Researcher: The target is a glutaredoxin domain-containing protein from Eubacteriales: MKVIMYGTLICEDCVEALKVLEEKKIDVDFRDFNEKTENIKGFLKYRDELAMFDEIKKENKIGIPCFVLEDETITLDVEEVMKKAECE

The starting nanobody, numbered sequentially along its chain, is: QVQLVESGGGLVQPGGSLRLSCAASGSFDYILLAGWYRQAPGEQRESVASMFSDGTTDYADSVKGRFTISRDNAKNTVALQMNSLKPEDTAVYYCHAFLYEDGDLYEYWGQGTQVTVSS

Computed backbone of the complex, before any changes:
């Protein structure tokens, strides 16, 4: 299973998620905001459109790590990614 | 806690120039992204110019060649030089940033500063 992960290596939750997914042998396409400008722009298209970020925005947070699955499901929950991997 | 404070807005004739400034106060680790959005009455807020932590800049097509974003990390400020202003640039301009604080990333907005381009 392949998954896109938006985030940064400075974010503790992102580092933990990356560790967990790599231990599970999940193929992670990590879209690091510090590596390429297009990565944060790609993320912002989701964040600016999807209501799932409304509560995150109220807390002045960004909403990372953010996962985009092969079926185009978008989730902030690494557990949902691992559940999907188990069904494969 | 961080605050973003804008200055430099005002009334200017078409073809004129303004320089907006945004100061970040408070304690943070570094700026991932800082920039300017604008909102005209009855319209959605739109990105105008952004500067990323690696120095890369991005501009809306409508302002390319006329606006220049710059950043002074020592003073924690970001500025927008607006040249060749047009009536369609009339809007409230908002400073915007993603900042790292204590191992997490936060979004901040300024209160906005009015720019009016009219003869």
């Amino acid at each position: 299973m392949k998954v896109i992960m938006y985030g940064t290596l400075i974010c503790e939750d992102c580092v933990e998620a990356l560790k967990v997914l790599e231990e599970k042998k999940i193929d992670v396409d990590f879209r690091d905001f510090n590596e390429k400008t297009e990565n944060i722009k790609g993320f912002l298209k989701y964040r600016d459109e999807l209501a799932m970020f409304d509560e995150i925005k109220k807390e002045n947070k960004i909403g990372i790590p953010c996962f985009v699955l092969e079926d185009e499901t978008i989730t902030l929950d690494v557990e949902e990614v691992m559940k999907k991997a188990e069904c494969e | 806690q961080v605050q973003l404070v804008e200055s430099g807005g005002g009334l200017v004739q078409p073809g004129g120039s303004l320089r907006l400034s945004c100061a970040a106060s408070g304690s943070f680790d570094y700026i991932l992204l800082a920039g300017w959005y604008r909102q005209a009455p009855g319209e959605q807020r739109e990105s105008v110019a952004s500067m990323f932590s690696d120095g890369t800049t991005d501009y809306a097509d409508s302002v390319k060649g006329r606006f220049t974003i710059s950043r002074d990390n020592a003073k924690n400020t970001v500025a927008l030089q607006m040249n060749s202003l047009k009536p369609e640039d009339t809007a409230v301009y908002y400073c915007h940033a993603f900042l790292y604080e204590d191992g997490d990333l936060y979004e901040y907005w300024g209160q906005g500063t009015q720019v009016t381009v009219s003869s």

Modeller: All structures and binding effects here are computed predictions, not measurements.

Researcher: What does D to E at position 104 do? This aspartate in the binder's CDR3 forms a salt bridge with target K61.

Modeller: Predicted binding is unchanged, and the starting design remains the lead. The longer glutamate finds no stable partner, which suggests the bridge contributes little.

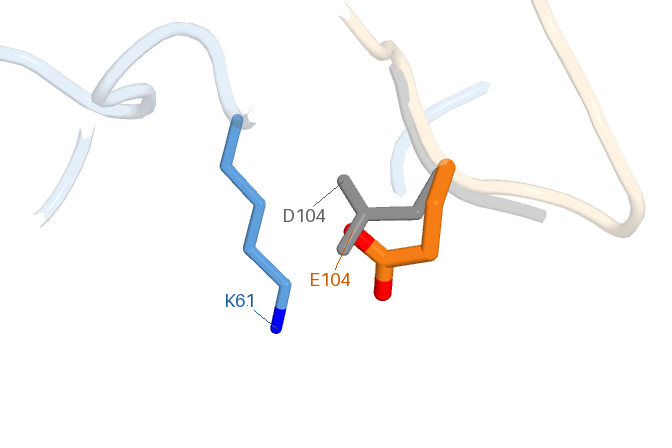
D to E at position 104 near target K61, with the old side chain gray, the new one orange and target residues blue. The close-ups each come from a single predicted structure, whose polar contacts are dashed; a bond that most other predictions lack is treated as absent in the text.

Researcher: What about F to L at position 98, Y to R at 106 and E to G at 107, all in CDR3? F98 rests on target I40, L44 and I62, and Y106 on N60 and K61. E107 pairs with target R47 and hydrogen-bonds to N60, backbone to backbone.

Modeller: That variant is a predicted loss and is dropped. No reliable binding arrangement emerges. Removing aromatic rings and a charge pair could each hurt, but their effects can't be separated.

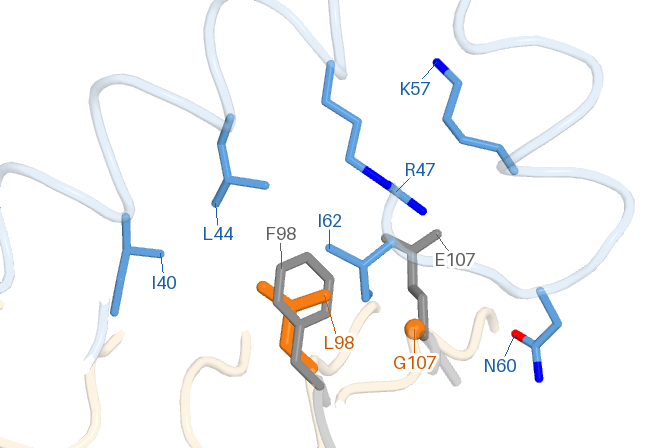
F to L at position 98 and E to G at 107, with target I40, L44, R47, N60 and I62.

Researcher: And F to W at position 98 alone, against that patch of target I40, L44 and I62?

Modeller: Predicted binding is improved, making this the current lead. Tryptophan keeps those contacts and also reaches target F33 and F43. Its larger ring probably fills the hydrophobic patch better, outweighing the loss of binder D104's salt bridge.

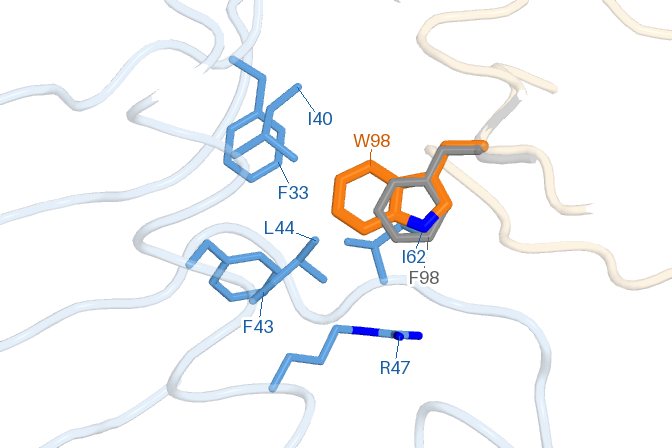
F to W at position 98, among target F33, I40, F43, L44 and I62.

Researcher: Take F to G at position 52 with E to V at 107. F52, in CDR2, lies on target T37 and I40, while E107 holds R47 and N60.

Modeller: The predicted loss is large, so the lead stands. The binder's placement becomes uncertain. Glycine offers no side chain for packing and valine no charge for target R47, and either could be responsible.

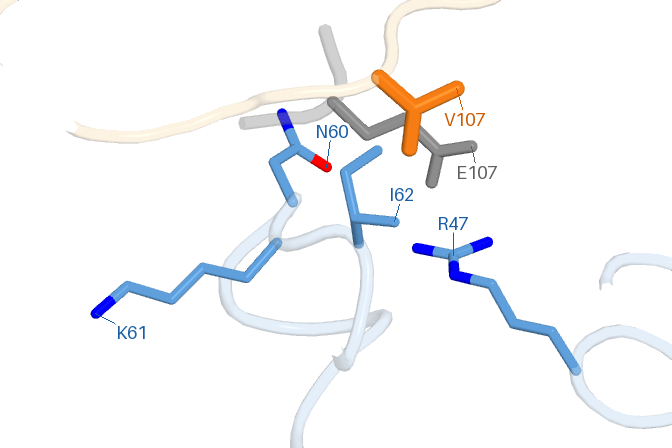
E to V at position 107, near target R47 and N60.

Researcher: How about Y to M at position 100 and Y to H at 108, in CDR3? Y100 hydrogen-bonds to target T8 and contacts T8 and I10. Y108 only grazes N60.

Modeller: The pair is predicted to be harmless, but isn't adopted. Methionine still covers target I10, and histidine makes no lasting contact. The hydrogen bond to T8 appears dispensable.

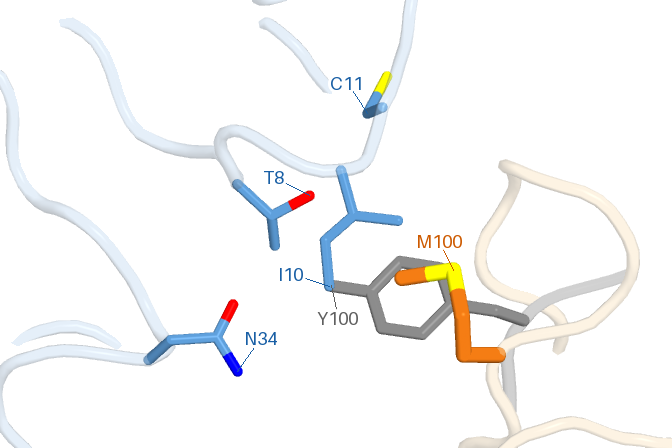
Y to M at position 100, beside target T8 and I10.

Researcher: Suppose D to E at position 104 comes with L to F at 105. In the current lead, D104 has no stable partner, and L105 touches target F33 and I62.

Modeller: This gives a predicted gain, and both mutations are kept. F105 lies against target T8, I10, C11 and I62. Binder Y30 gains a hydrogen bond to N34, while Y100 loses its bond to T8. E104 sits near the like-charged target D13 and made no difference earlier, so the new ring's packing is the likelier cause.

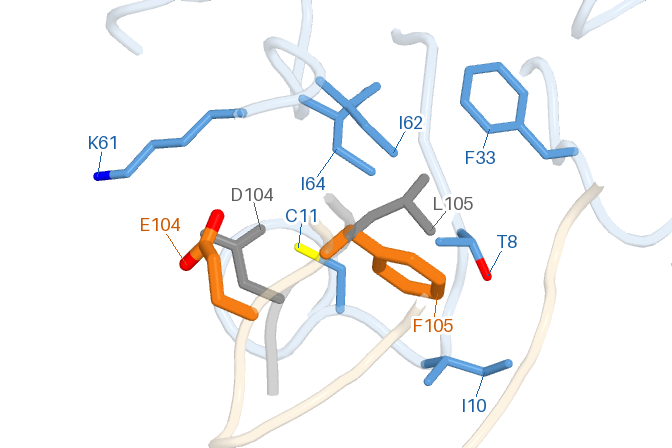
L to F at position 105 and D to E at 104, with target T8, I10, C11, K61 and I62.

Researcher: What does S to F at position 53 do? This CDR2 serine just brushes target N34.

Modeller: It leaves predicted binding unchanged and isn't retained. The ring meets target F33, N34 and I40, and binder Y100 bonds to the backbone of I10. Why the extra contact brings no benefit is unclear.

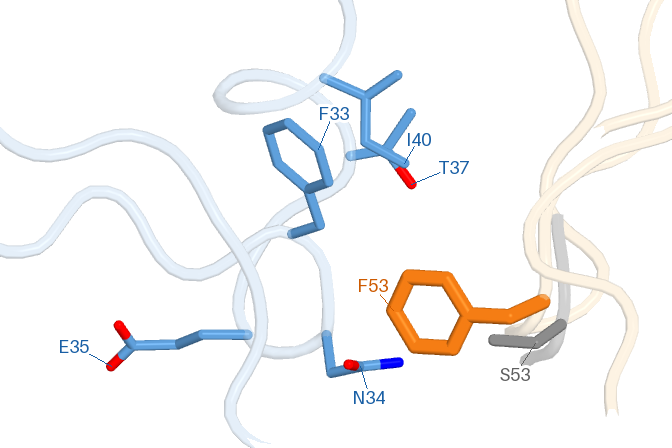
S to F at position 53, beside target F33, N34 and I40.

Researcher: And T to H at position 56, where CDR2 makes glancing contact with target T37?

Modeller: Predicted binding stays about level, so threonine remains. Histidine leans on target T37, apparently adding little.

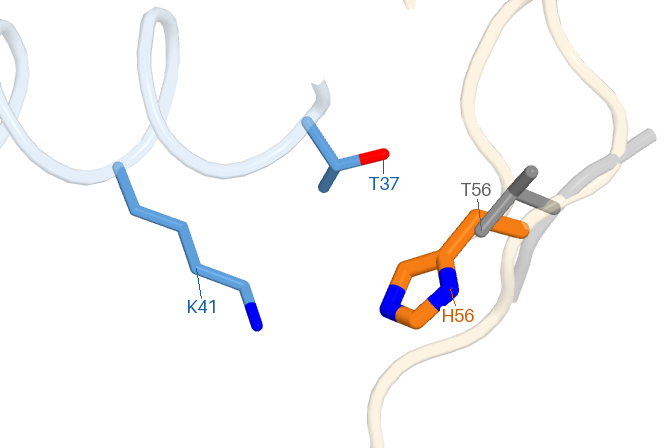
T to H at position 56, near target T37 and K41.

Researcher: Consider S to Y at position 53, T to V at 56 and W to L at 98. S53 and T56 skim target N34 and T37, while W98 spans the hydrophobic patch.

Modeller: Predicted binding is reduced, and the variant is set aside. Y53 bonds to the backbone of target N34, V56 loses touch, and binder S47 and S50 bond to K41. L98 retains only target L44 and I62. That shrunken coverage is a plausible cause, given tryptophan's earlier effect, though it isn't isolated.

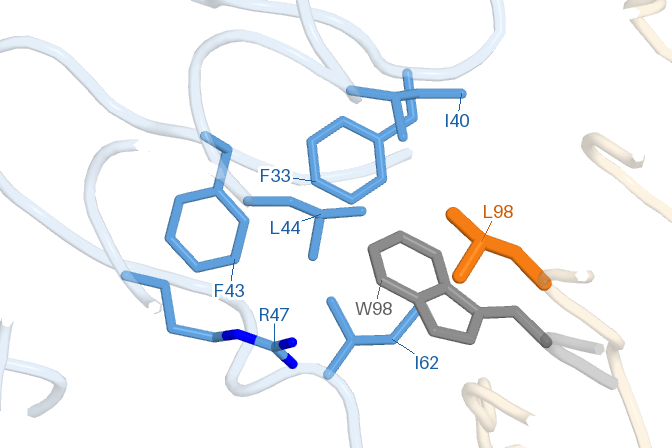
W to L at position 98, among target F33, I40, F43, L44 and I62.

Researcher: What if S to F at position 53 joins Y to W at 106? The serine lightly touches target N34, and the tyrosine now only skims N60 and I62.

Modeller: The combination is predicted to be helpful and becomes the current lead. F53 contacts target F33, N34, T37 and I40, and W106 lies along N60 and K61. Since F53 alone was neutral, tryptophan probably makes the difference, perhaps with its help. A broad ring suits the hydrocarbon stretch of a lysine.

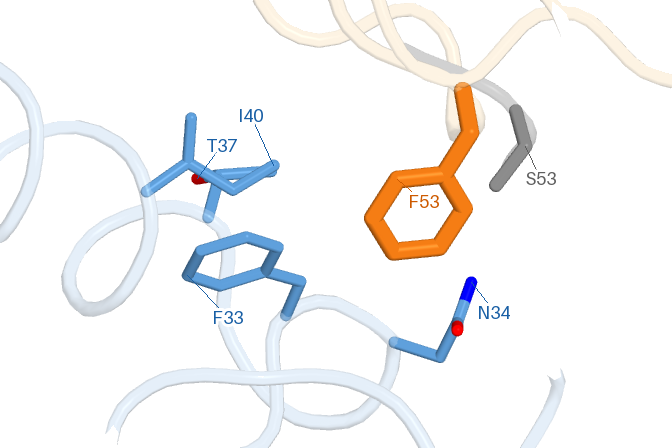
S to F at position 53, against target F33, N34, T37 and I40.

Researcher: In CDR1, what about D to S at position 29 and L to I at 33? Binder D29 has no regular contact, and L33 grazes target I40 and L44.

Modeller: There is no predicted gain or loss, and the lead stays. S29 remains free of the target. Binder I33 settles on target I40, a modest exchange between similar side chains.

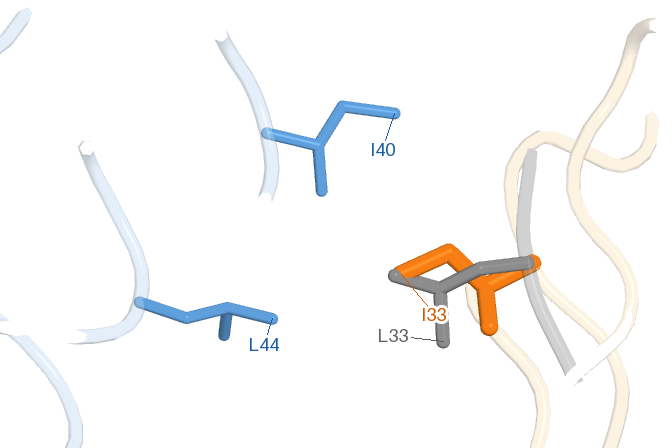
L to I at position 33, near target I40 and L44.

Researcher: How does F to Y at position 52 fare? The ring sits on target T37, I40 and K41.

Modeller: It is predicted to be harmless, without displacing the lead. Tyrosine covers the same residues, although binder F105 slips off I62. This helical surface seems to accept either ring.

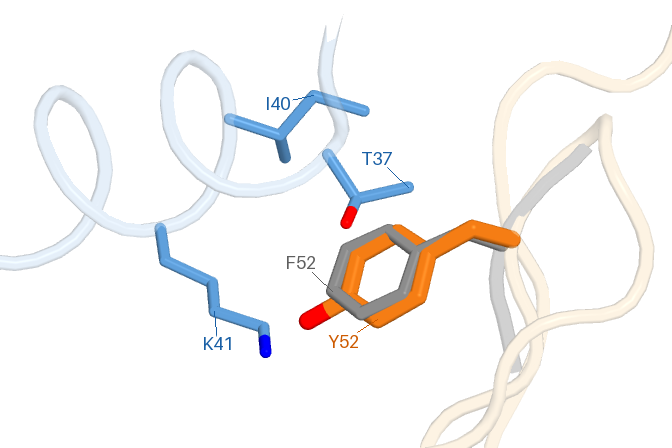
F to Y at position 52, on target T37, I40 and K41.

Researcher: And L to A at position 32? This CDR1 leucine nestles against target F33 and I40.

Modeller: That is predicted to be harmful, so leucine stays. Alanine falls short of the target, and binder Y30 loses its contacts with I10 and N34. Leucine probably both covers hydrophobic surface and helps position its loop.

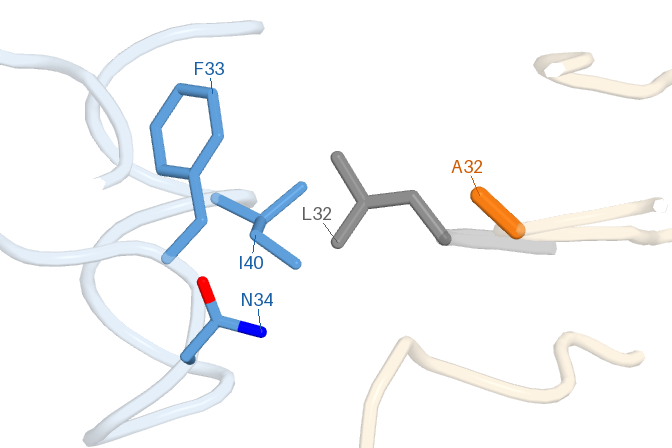
L to A at position 32, near target F33, N34 and I40.

Researcher: What follows from F to S at position 52 with E to Q at 107? F52 covers target T37, I40 and K41, and E107 engages R47 and N60.

Modeller: Predicted binding is sharply reduced, and neither mutation is kept. There is no dependable model of the complex. Glutamine has glutamate's shape without its charge, while serine lacks the ring. Again these positions change together, so neither can be singled out.

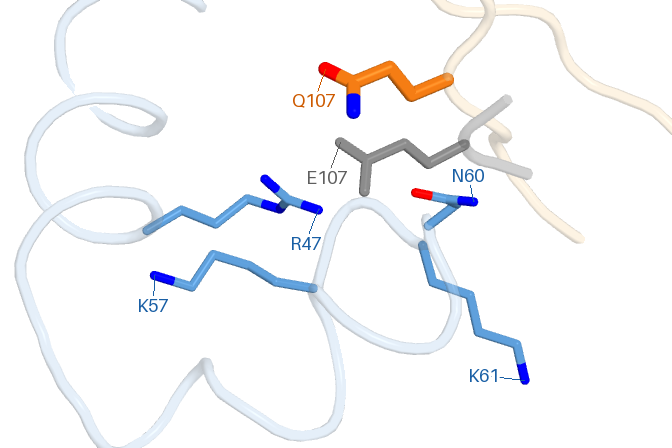
E to Q at position 107, near target R47 and N60.

Researcher: What about F to Y at position 105, currently against target T8, I10 and I62?

Modeller: The result is a predicted loss, and phenylalanine stays. Tyrosine keeps target T8 and I62, but both it and binder Y30 lose I10. The added hydroxyl may fit this largely nonpolar spot poorly and shift the ring.

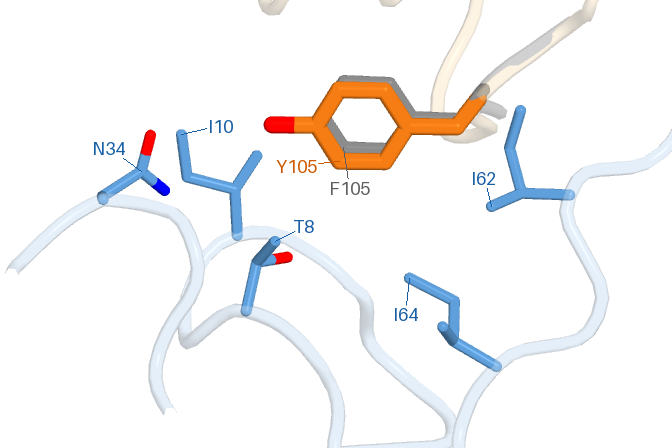
F to Y at position 105, with target T8, I10 and I62.

Researcher: Take L to I at position 33, F to Y at 52 and F to A at 53. L33 skims target I40 and L44, F52 covers T37, I40 and K41, and F53 contacts F33, N34, T37 and I40.

Modeller: Predicted binding is improved, and this becomes the current lead. Binder I33 meets target I40, Y52 keeps the old ring's contacts, and A53 hardly reaches the target. Binder D54 now hydrogen-bonds to T37, and G103 forms a backbone bond with E12, though some contacts fade, including Y30's bond to N34. The mutations at 33 and 52 were neutral before, so less bulk at 53 may let the loops settle, but it isn't tested alone.

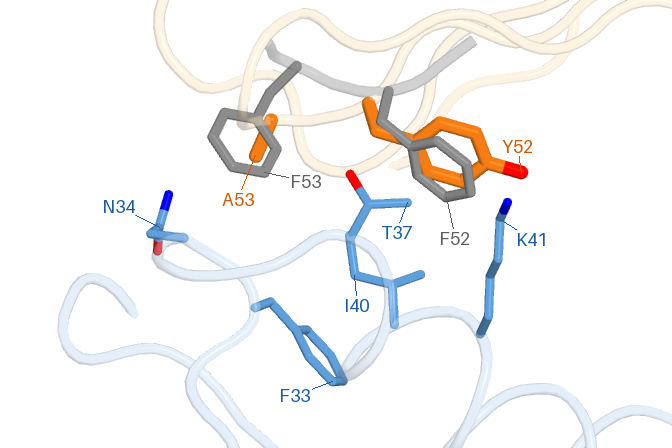
F to Y at position 52 and F to A at 53, with target F33, N34, T37, I40 and K41.

Researcher: How about L to M at position 32, Y to R at 52 and W to F at 98? L32 touches target F33, Y52 covers T37, I40 and K41, and W98 fills the hydrophobic patch.

Modeller: A large predicted loss leaves the lead in place. No convincing binding mode remains. Arginine could repel target K41, and phenylalanine covers less than tryptophan, but each mutation's share is unknown.

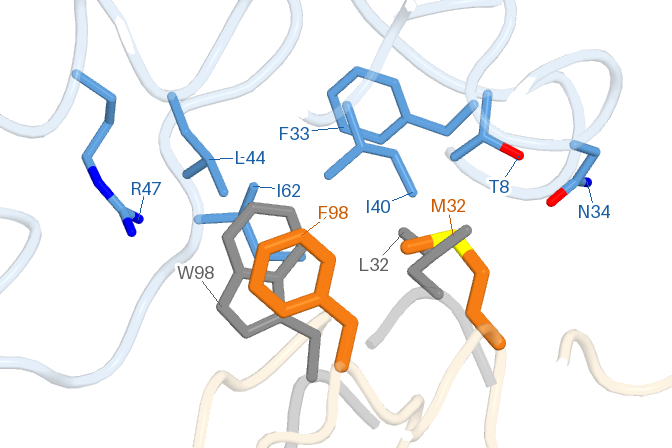
W to F at position 98 and L to M at 32, with target F33, I40, L44 and I62.

Researcher: And A to F at position 53 with T to H at 56? A53 brushes target F33 and N34, and T56 now hydrogen-bonds to T37.

Modeller: Predicted binding is reduced, so both are discarded. F53 contacts target F33, N34 and I40, and H56 rests on T37 and bonds to K41. However, threonine's bond is gone, as is binder G103's bond to E12. Each mutation was neutral on an earlier lead, so the bulk may disturb this lead's particular fit.

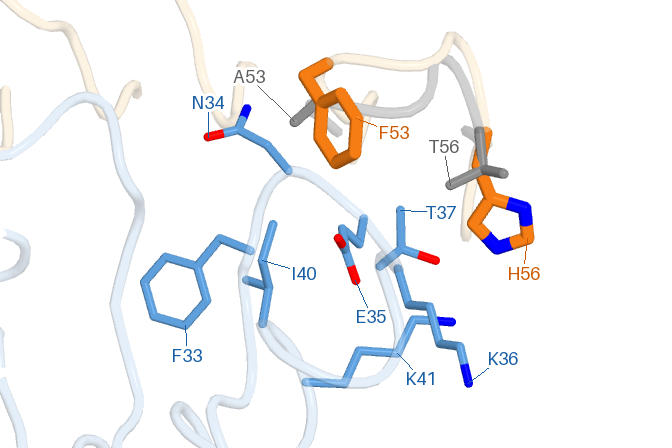
A to F at position 53 and T to H at 56, with target F33, N34, T37, I40 and K41.

Researcher: Which design comes out best overall?

Modeller: The current lead, with I33, Y52, A53, W98, E104, F105 and W106. Its predicted binding is greatly improved over the start, with moderate confidence in the interface.

Its sequence is: QVQLVESGGGLVQPGGSLRLSCAASGSFDYILIAGWYRQAPGEQRESVASMYADGTTDYADSVKGRFTISRDNAKNTVALQMNSLKPEDTAVYYCHAWLYEDGEFWEYWGQGTQVTVSS

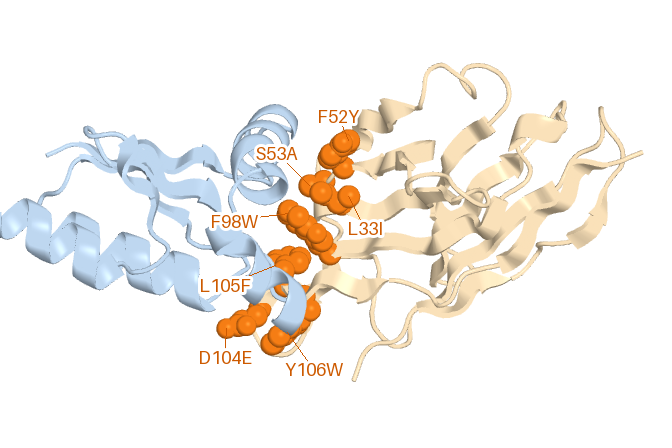
The final complex, with the target pale blue, the binder pale orange and side chains that differ from the start as orange spheres.

Researcher: What does this target want from a binder?

Modeller: The predictions favor hydrophobic coverage: tryptophan at binder position 98 against target F33, F43, L44 and I62, leucine at 32 against F33, and phenylalanine at 105 against T8 and I10. They also favor tryptophan at 106 along target N60 and K61, and phenylalanine or tyrosine at 52 on T37, I40 and K41.

Around that core, the best design pairs binder E107 with target R47 and D58 with K41, and keeps position 53 small, with D54 and T56 bonding to T37. Binder positions 29, 100, 104 and 108 seem tolerant.

The predictions argue against shrinking 32 or 98 and against a hydroxyl at 105. Losing the ring at 52 or the charge at 107 also looks risky, though those only occur alongside other mutations.